# Side-chain requirements of a minibinder for a Kosmotoga flavodoxin-like protein

The site on this flavodoxin-like protein from Kosmotoga poses a problem of mixed chemistry. Its helices and loops place nonpolar side chains close to charged ones, so a binder has to cover greasy surface without stranding polar groups away from water. The binder here is a 65-residue minibinder.

Target sequence: MKILILYSSKTGTTEKCARLLSKYLKSENSVVDLAKAGEVNPNEFDGIILGSCIRVGRIPGNVKKFVEKNLELLKKKRLGVFLCMGETQDRFEEYLSNNFSKDFLDSCVAKGYFGGEFNFDKMGFIVRKVIKKMSEGREYPSIKVENIRKFAEDFERGS

Starting binder sequence: SLEPITEEELEELLRENGIETPAEIDALIDELRNVPGIPQDDPDMPALRRNFIETLERIKRKRAQ

In silico complex, binder last:
């Protein structure tokens, strides 16, 4: 099975998750930024995994447009979707249903909540201090590495 | 409940880091507004971000007179 991982990332967290997923997949795979999807032919792949960030409960417009334009092709492939988000896993199913059609989601063999992160390395010192102060006594958003491993297993199961 | 950074603490942090001008304060406000990954479902974090931004606005006004 040859797998295409398409991602859309604002801060690099979704890209990081896509590359971790790539390492956990046993199948041959390619990691491609959705902005460069025109440089690949999806028909050359048996599986397609779409990764997206969430901002204020919404996927980026380019992800939405890609799914709309390619829905019938995507439904013919082994299909997976994952979200990178700072909100808790309790909101995952709600955000999926709010951002993707039932047809798309019903076609997915795996759906992954990969979590999120504060990218402290990309913050200025003052903003980092403010975010850390805001987070006192709270759990930080974190990438859910075990969920990425399970997604890879579920996606490749019976392939 | 909210435990915001105090105006005094933020003033000190600004001085220690040489943040002096309204434009520098505006840049911090813009950075803080655009921090990714703040969970919108947290009962307090959106309000805490707003409080920090409002505190920076007050400091900016005080420095302008």
């Amino acid at each position: 099975m040859k797998i295409l991982i398409l991602y859309s990332s604002k801060t690099g967290t979704t890209e990081k998750c896509a590359r971790l997923l790539s390492k956990y997949l046993k199948s041959e795979n390619s990691v491609v930024d959705l902005a460069k999807a025109g440089e690949v032919n999806p028909n050359e792949f048996d599986g397609i995994i779409l990764g997206s960030c969430i901002r204020v409960g919404r996927i980026p417009g380019n992800v939405k447009k890609f799914v709309e334009k390619n829905l019938e092709l995507l439904k013919k492939k082994r299909l997976g979707v994952f979200l990178c988000m700072g909100e808790t896993q309790d909101r995952f199913e709600e955000y999926l249903s709010n951002n993707f059609s039932k047809d798309f989601l019903d076609s997915c063999v795996a759906k992954g909540y990969f979590g999120g992160e504060f990218n402290f390395d990309k913050m200025g010192f003052i903003v980092r201090k403010v975010i850390k102060k805001m987070s006192e006594g709270r759990e930080y958003p974190s990438i859910k590495v075990e969920n990425i491993r399970k997604f890879a297993e579920d996606f490749e199961r019976g392939s | 409940s909210l435990e915001p950074i105090t105006e005094e603490e933020l003033e000190e942090l600004l001085r220690e880091n040489g943040i002096e001008t309204p434009a520098e304060i505006d840049a911090l406000i813009d950075e803080l507004r655009n921090v990714p990954g703040i969970p919108q479902d947290d009962p307090d974090m959106p309000a805490l971000r707003r409080n920090f931004i409002e505190t920076l606005e007050r400091i900016k006004r005080k420095r302008a007179q």

All structures and binding effects below are computational predictions, with no experimental measurement behind them. Each mutant is made from the best design so far and compared with it. The starting design has no reliably modelled position on the target.

## 1. L48->M

The predicted affinity of the L48->M mutant for the target increases. With leucine at this position in the binder's third helix, no binding mode can be assigned. With methionine, a defined complex appears, in which M48 lies against target M134. An unbranched, flexible side chain may adapt to this nonpolar neighbor more readily than a forked one. The mutation is carried forward.

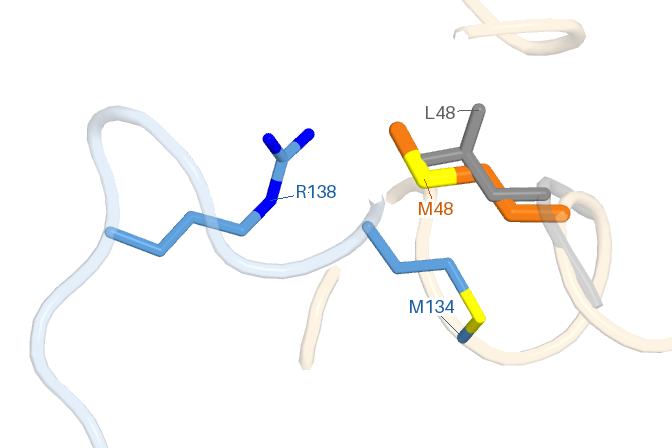
L48->M beside target M134 and R138, with the old side chain gray, the new one orange and target residues blue. Here and below, any dashes link polar atoms that lie close in one sampled model; a bond that most other predictions lack is treated as absent in the text.

## 2. D41->K + D44->Y

For D41->K + D44->Y, the predicted binding verdict is strongly unfavorable. Both aspartates sit in the binder loop between the second and third helices. D41 rests against target E87 and R91 and hydrogen-bonds to T88, including its backbone, while D44 forms a salt bridge with target R138.

The mutant has no dependable pose and is dropped. Reversing one negative charge and removing another probably suits the nearby arginines poorly, although the two effects cannot be separated.

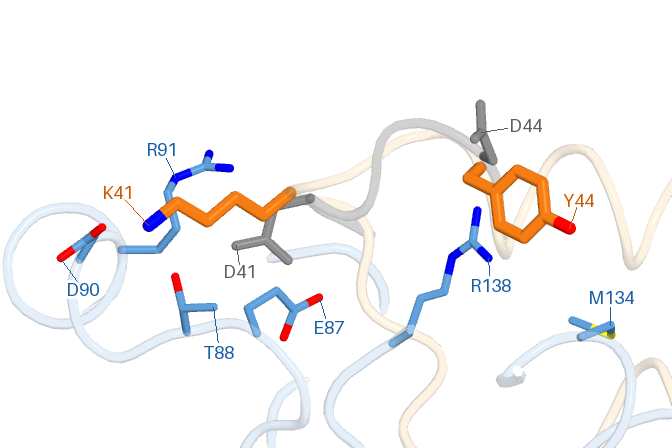
D41->K + D44->Y laid onto the earlier design's pose, near target E87, T88, R91 and R138.

## 3. R49->Y

With the best design so far as the baseline, R49->Y sharply lowers predicted affinity. R49, in the third helix, only grazes target M134, yet the tyrosine mutant cannot be placed with confidence. So marginal a contact does not explain the loss, and arginine stays.

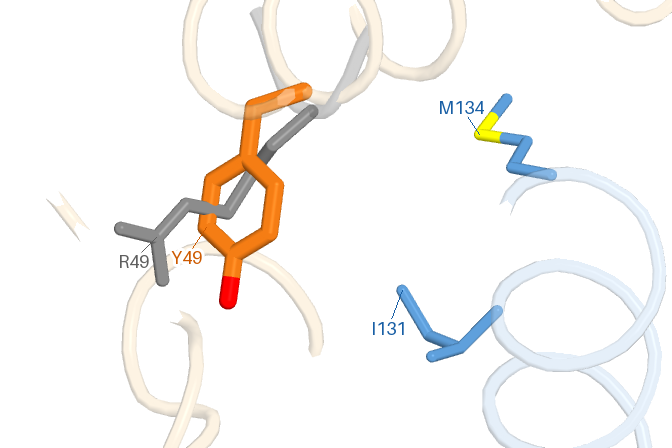
R49->Y with target I131 and M134.

## 4. P39->V + D42->E

Predicted binding moves steeply downward with P39->V + D42->E. In the same binder loop, P39 lies against target E87 and D42 makes a salt bridge with R138. Neither contact can be followed in the mutant, whose placement is uncertain.

Valine removes the ring that restrains the backbone, and glutamate keeps the charge but holds it one methylene farther out. Either could disturb the loop's fit, and neither is kept.

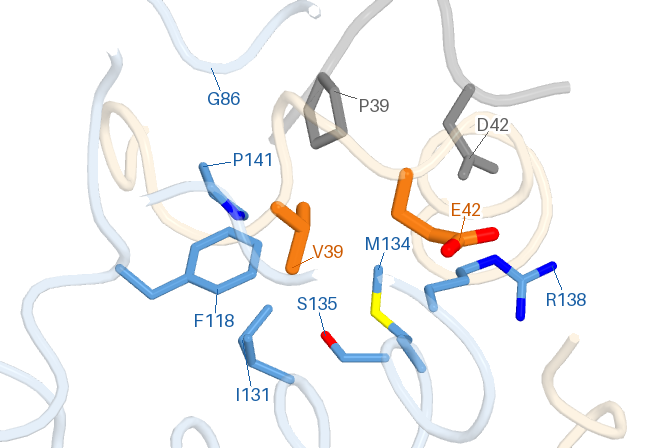
P39->V + D42->E laid onto the earlier design's pose, with target G86, F118 and R138 among the residues drawn.

## 5. V35->K

The V35->K mutant's computed affinity decreases greatly. V35, just past the binder's second helix, makes a nonpolar contact with target I131. With lysine there is no well-defined complex, plausibly because a charged amine is costly to bury against hydrocarbon. Valine is retained.

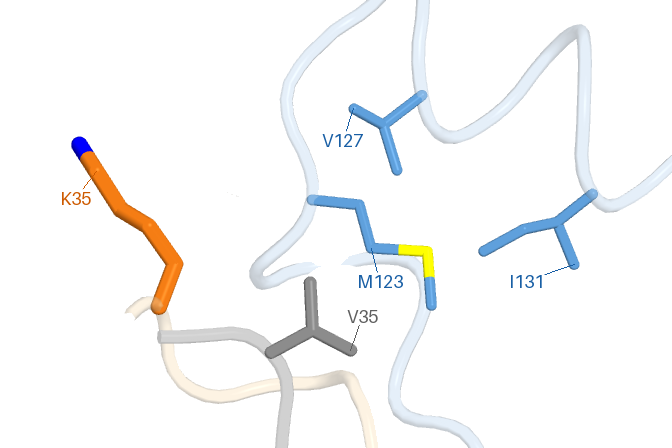
V35->K with target M123, V127 and I131.

## 6. L14->F + I38->K

The modelled verdict on L14->F + I38->K is markedly unfavorable. L14, in the binder's first helix, only brushes target I126, whereas I38 in the loop sits against the ring of target F118. The mutant lacks a credible pose and is set aside. A charge in place of the aromatic ring's nonpolar partner is a plausible cause, but this pair alone cannot establish it.

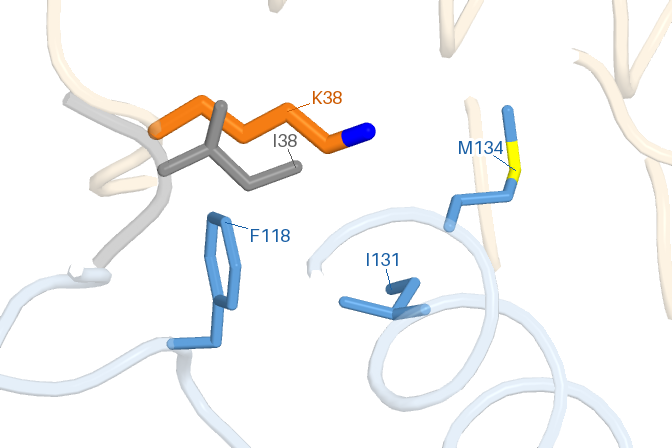
The I38->K mutation with target F118, I131 and M134.

## 7. I38->T

Relative to the best design so far, I38->T lowers predicted affinity by a wide margin, and the binder's position becomes uncertain. Threonine keeps the branching of isoleucine but is shorter and carries a hydroxyl. Since even this uncharged replacement fares badly, target F118 appears to call for a substantial nonpolar partner. I38 stays.

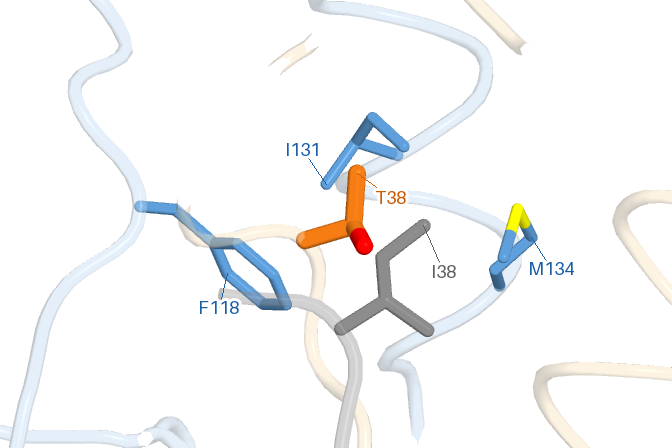
I38->T laid onto the earlier design's pose, near target F118, I131 and M134.

## 8. E31->Q

For E31->Q, the direction of predicted binding is sharply downward. E31, in the second helix, lies against target V127 and hydrogen-bonds to the backbone of G124. Glutamine has almost the same shape, yet gives no reliable complex.

G124 immediately precedes a target helix, and the exposed backbone NH groups at the start of a helix generally favor a negative partner. A neutral amide may be a poor substitute for the carboxylate, which is retained.

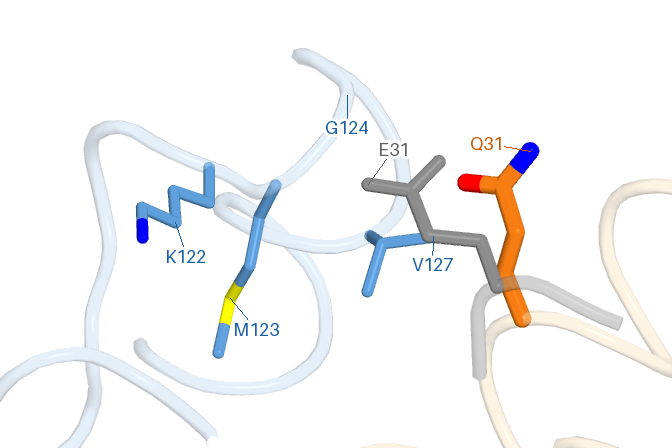
E31->Q with target K122, M123, G124 and V127.

## 9. E31->F + P46->E

The expected affinity of the E31->F + P46->E mutant decreases greatly, and no pose is well supported. Phenylalanine could in principle cover target V127, but its side chain cannot replace the hydrogen bond to G124. P46, in the third helix, has no persistent target contact to lose.

The result agrees with a need for the carboxylate at position 31, though P46->E may also contribute. Both mutations are discarded.

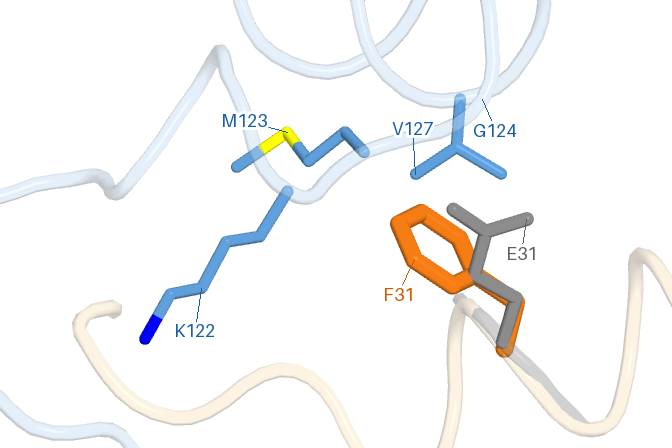
The E31->F mutation laid onto the earlier design's pose, near target K122, M123, G124 and V127.

## 10. P39->T

The computed verdict on P39->T is strongly unfavorable. The proline that meets target E87 is changed alone this time, and the binder again has no settled placement. Threonine, like valine, allows the backbone more freedom, so proline may matter chiefly for shaping the loop. It remains in the design.

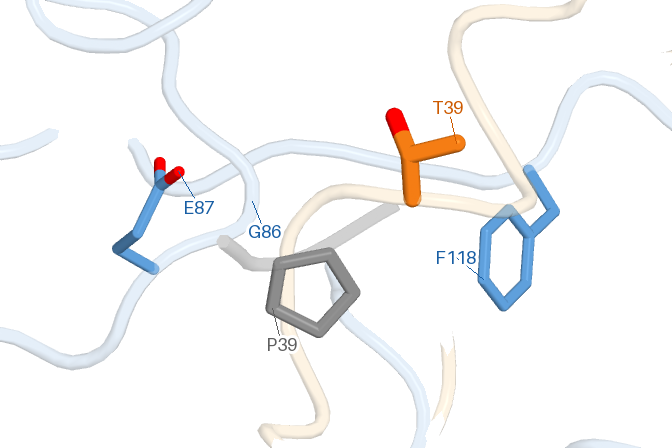
P39->T laid onto the earlier design's pose, with target G86, E87 and F118.

## 11. L14->F

Against the best design so far, L14->F keeps predicted affinity near baseline. The larger ring turns a glancing contact with target I126 into real packing, but this brings no clear benefit, and leucine is kept. The tolerance of F14 on its own points to I38->K as the likely source of the loss in mutant 6.

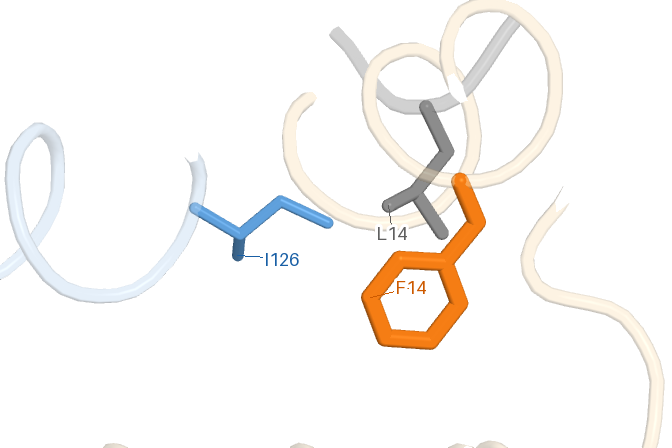
L14->F beside target I126.

## 12. L28->I

Predicted binding moves upward with L28->I. Both isomers pack against target I126 from the binder's second helix, so the visible differences lie elsewhere. Binder L14 now settles onto I126 and V35 reaches target F118, while P39 loses its packing against E87.

Moving the branch closer to the backbone may let the neighboring nonpolar surfaces seat better. That the design improves as the P39 contact fades also fits a mainly conformational role for the proline. I28 joins M48 in the best design so far.

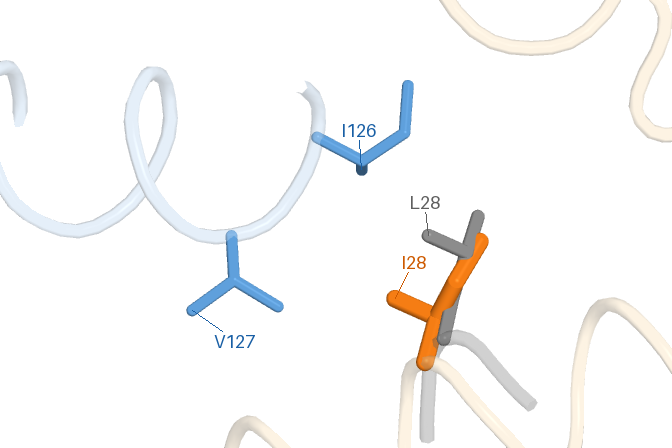
L28->I with target I126 and V127.

## 13. L32->V

The L32->V mutant's modelled affinity decreases. From the second helix, L32 spans target V127 and V130, whereas the shorter valine scarcely reaches V127, and the binder shifts.

Binder I5 moves from target K133 to V130 and M134, and E3 gains a backbone-to-backbone hydrogen bond with M134. Meanwhile P4 leaves K133 and L14 loses its packing on I126. The new contacts apparently do not make up for the lost reach of leucine, so L32 stays.

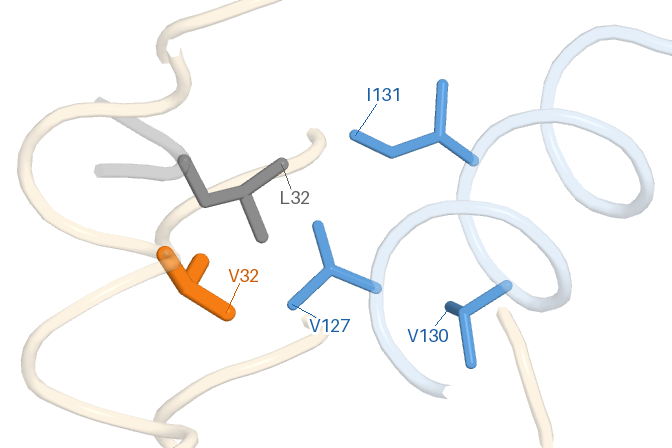
L32->V with target V127, V130 and I131.

## 14. L13->M + P39->E

For L13->M + P39->E, the predicted verdict is heavily unfavorable. L13, in the first helix, packs against target I126 and K129, while P39 by now only skims G86 and E87. The mutant has no trustworthy binding mode and is not kept.

Glutamate removes the proline ring and brings a negative charge near E87. That fits the earlier results at position 39, but the effect of M13 alone is unknown.

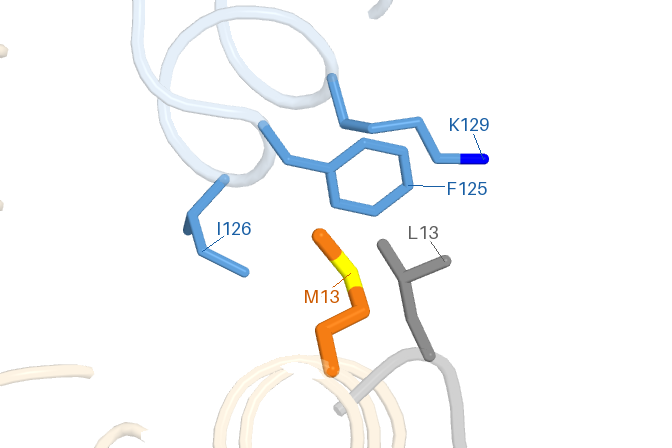
The L13->M mutation with target F125, I126 and K129.

## 15. I5->W + G37->M

With the best design so far as the baseline, I5->W + G37->M greatly raises predicted affinity. In the binder's N-terminal loop, I5 packs only on target K133. Tryptophan extends across K129, V130 and K133, where its broad ring can cover both the valine and the hydrocarbon stems of the lysines.

G37, having no side chain, makes only passing contact with target G86, E117, F118 and P141. Methionine reaches in among T13, C84, M85, G86, G116, E117 and F118, and its flexible chain seems to fill space that glycine leaves empty. Both mutations add packing, so neither can take sole credit, and both are carried forward.

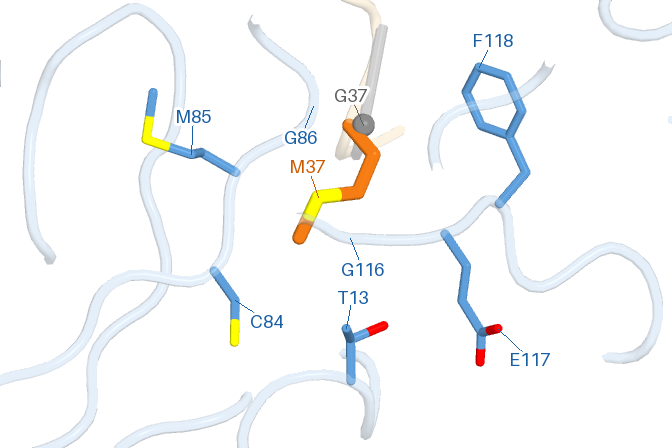
The G37->M mutation among target T13, C84, M85, G86, G116, E117 and F118.

## 16. W5->Q

For W5->Q, the direction of predicted binding is downward. Glutamine makes no lasting target contact where tryptophan covers K129, V130 and K133, and the adjacent binder P4 also lets go of K133. A broad ring thus seems to suit this patch better than a flexible polar side chain, and W5 is retained. Because isoleucine is not restored, the comparison does not divide up the gain in mutant 15.

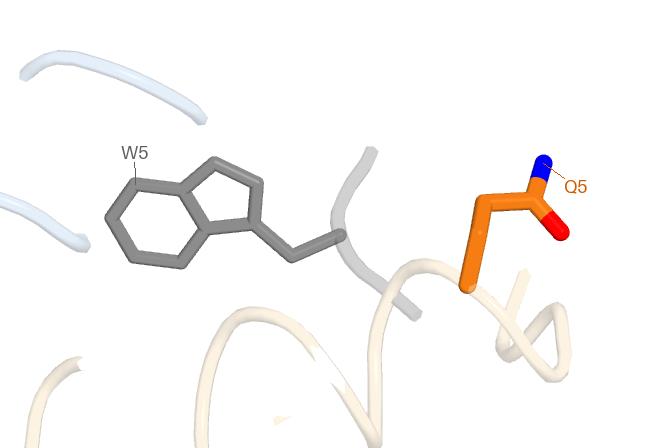
W5->Q with the old binder laid onto the new pose and no target residue close enough to be drawn.

## 17. F52->Y

The F52->Y mutant's predicted affinity is essentially maintained. Either ring packs against target V130 and M134 from the third helix, so the added hydroxyl appears to be tolerated. The backbones of binder S1 and E3 gain hydrogen bonds to target E136 and K133, respectively, while P4 loses its packing on K133. With no clear net benefit, phenylalanine stays.

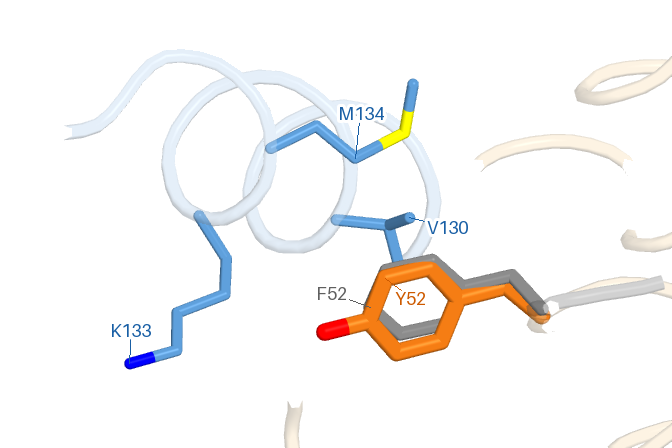
F52->Y with target V130, K133 and M134.

## The final design and what the target favors

The best design overall is mutant 15, which carries I5->W + L28->I + G37->M + L48->M. It is predicted to bind far better than the starting design, and its interface is modelled with confidence.

Final binder sequence: SLEPWTEEELEELLRENGIETPAEIDAIIDELRNVPMIPQDDPDMPAMRRNFIETLERIKRKRAQ

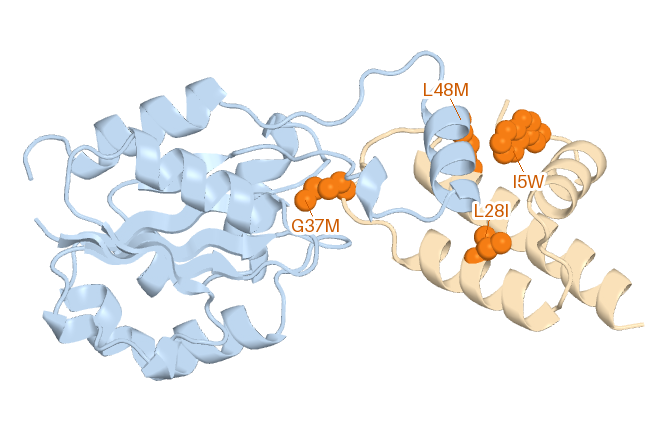
The whole final complex, with the target pale blue, the binder pale orange and the side chains that differ from the start as orange spheres.

The predictions favor broad nonpolar coverage of the target helix that bears I126, V127, V130, I131 and M134. Binder L13, L14, I19 and I28 gather around I126, and L32 has the length to span V127 and V130. M48 and an aromatic ring at position 52 meet M134, while the large ring of W5 lies across K129, V130 and K133.

In the binder's central loop, the models favor nonpolar V35 and I38 against target F118, and proline at position 39, probably for its shape. The favored design also has M37 reaching toward target C84 to G86 and G116 to F118, although that mutation is only tested together with I5->W. Acidic side chains supply the main polar anchors: E31 at the backbone of target G124, D41 at T88, and D42 and D44 at R138. Of these, only E31 is changed in isolation.

The predictions argue against lysine at position 35, polar side chains at 38, glutamine at 5, tyrosine at 49, shortening L32, replacing P39, neutralizing E31, and removing the D41 and D44 charges together. Extra contact alone, as with F14, is not enough to raise computed affinity.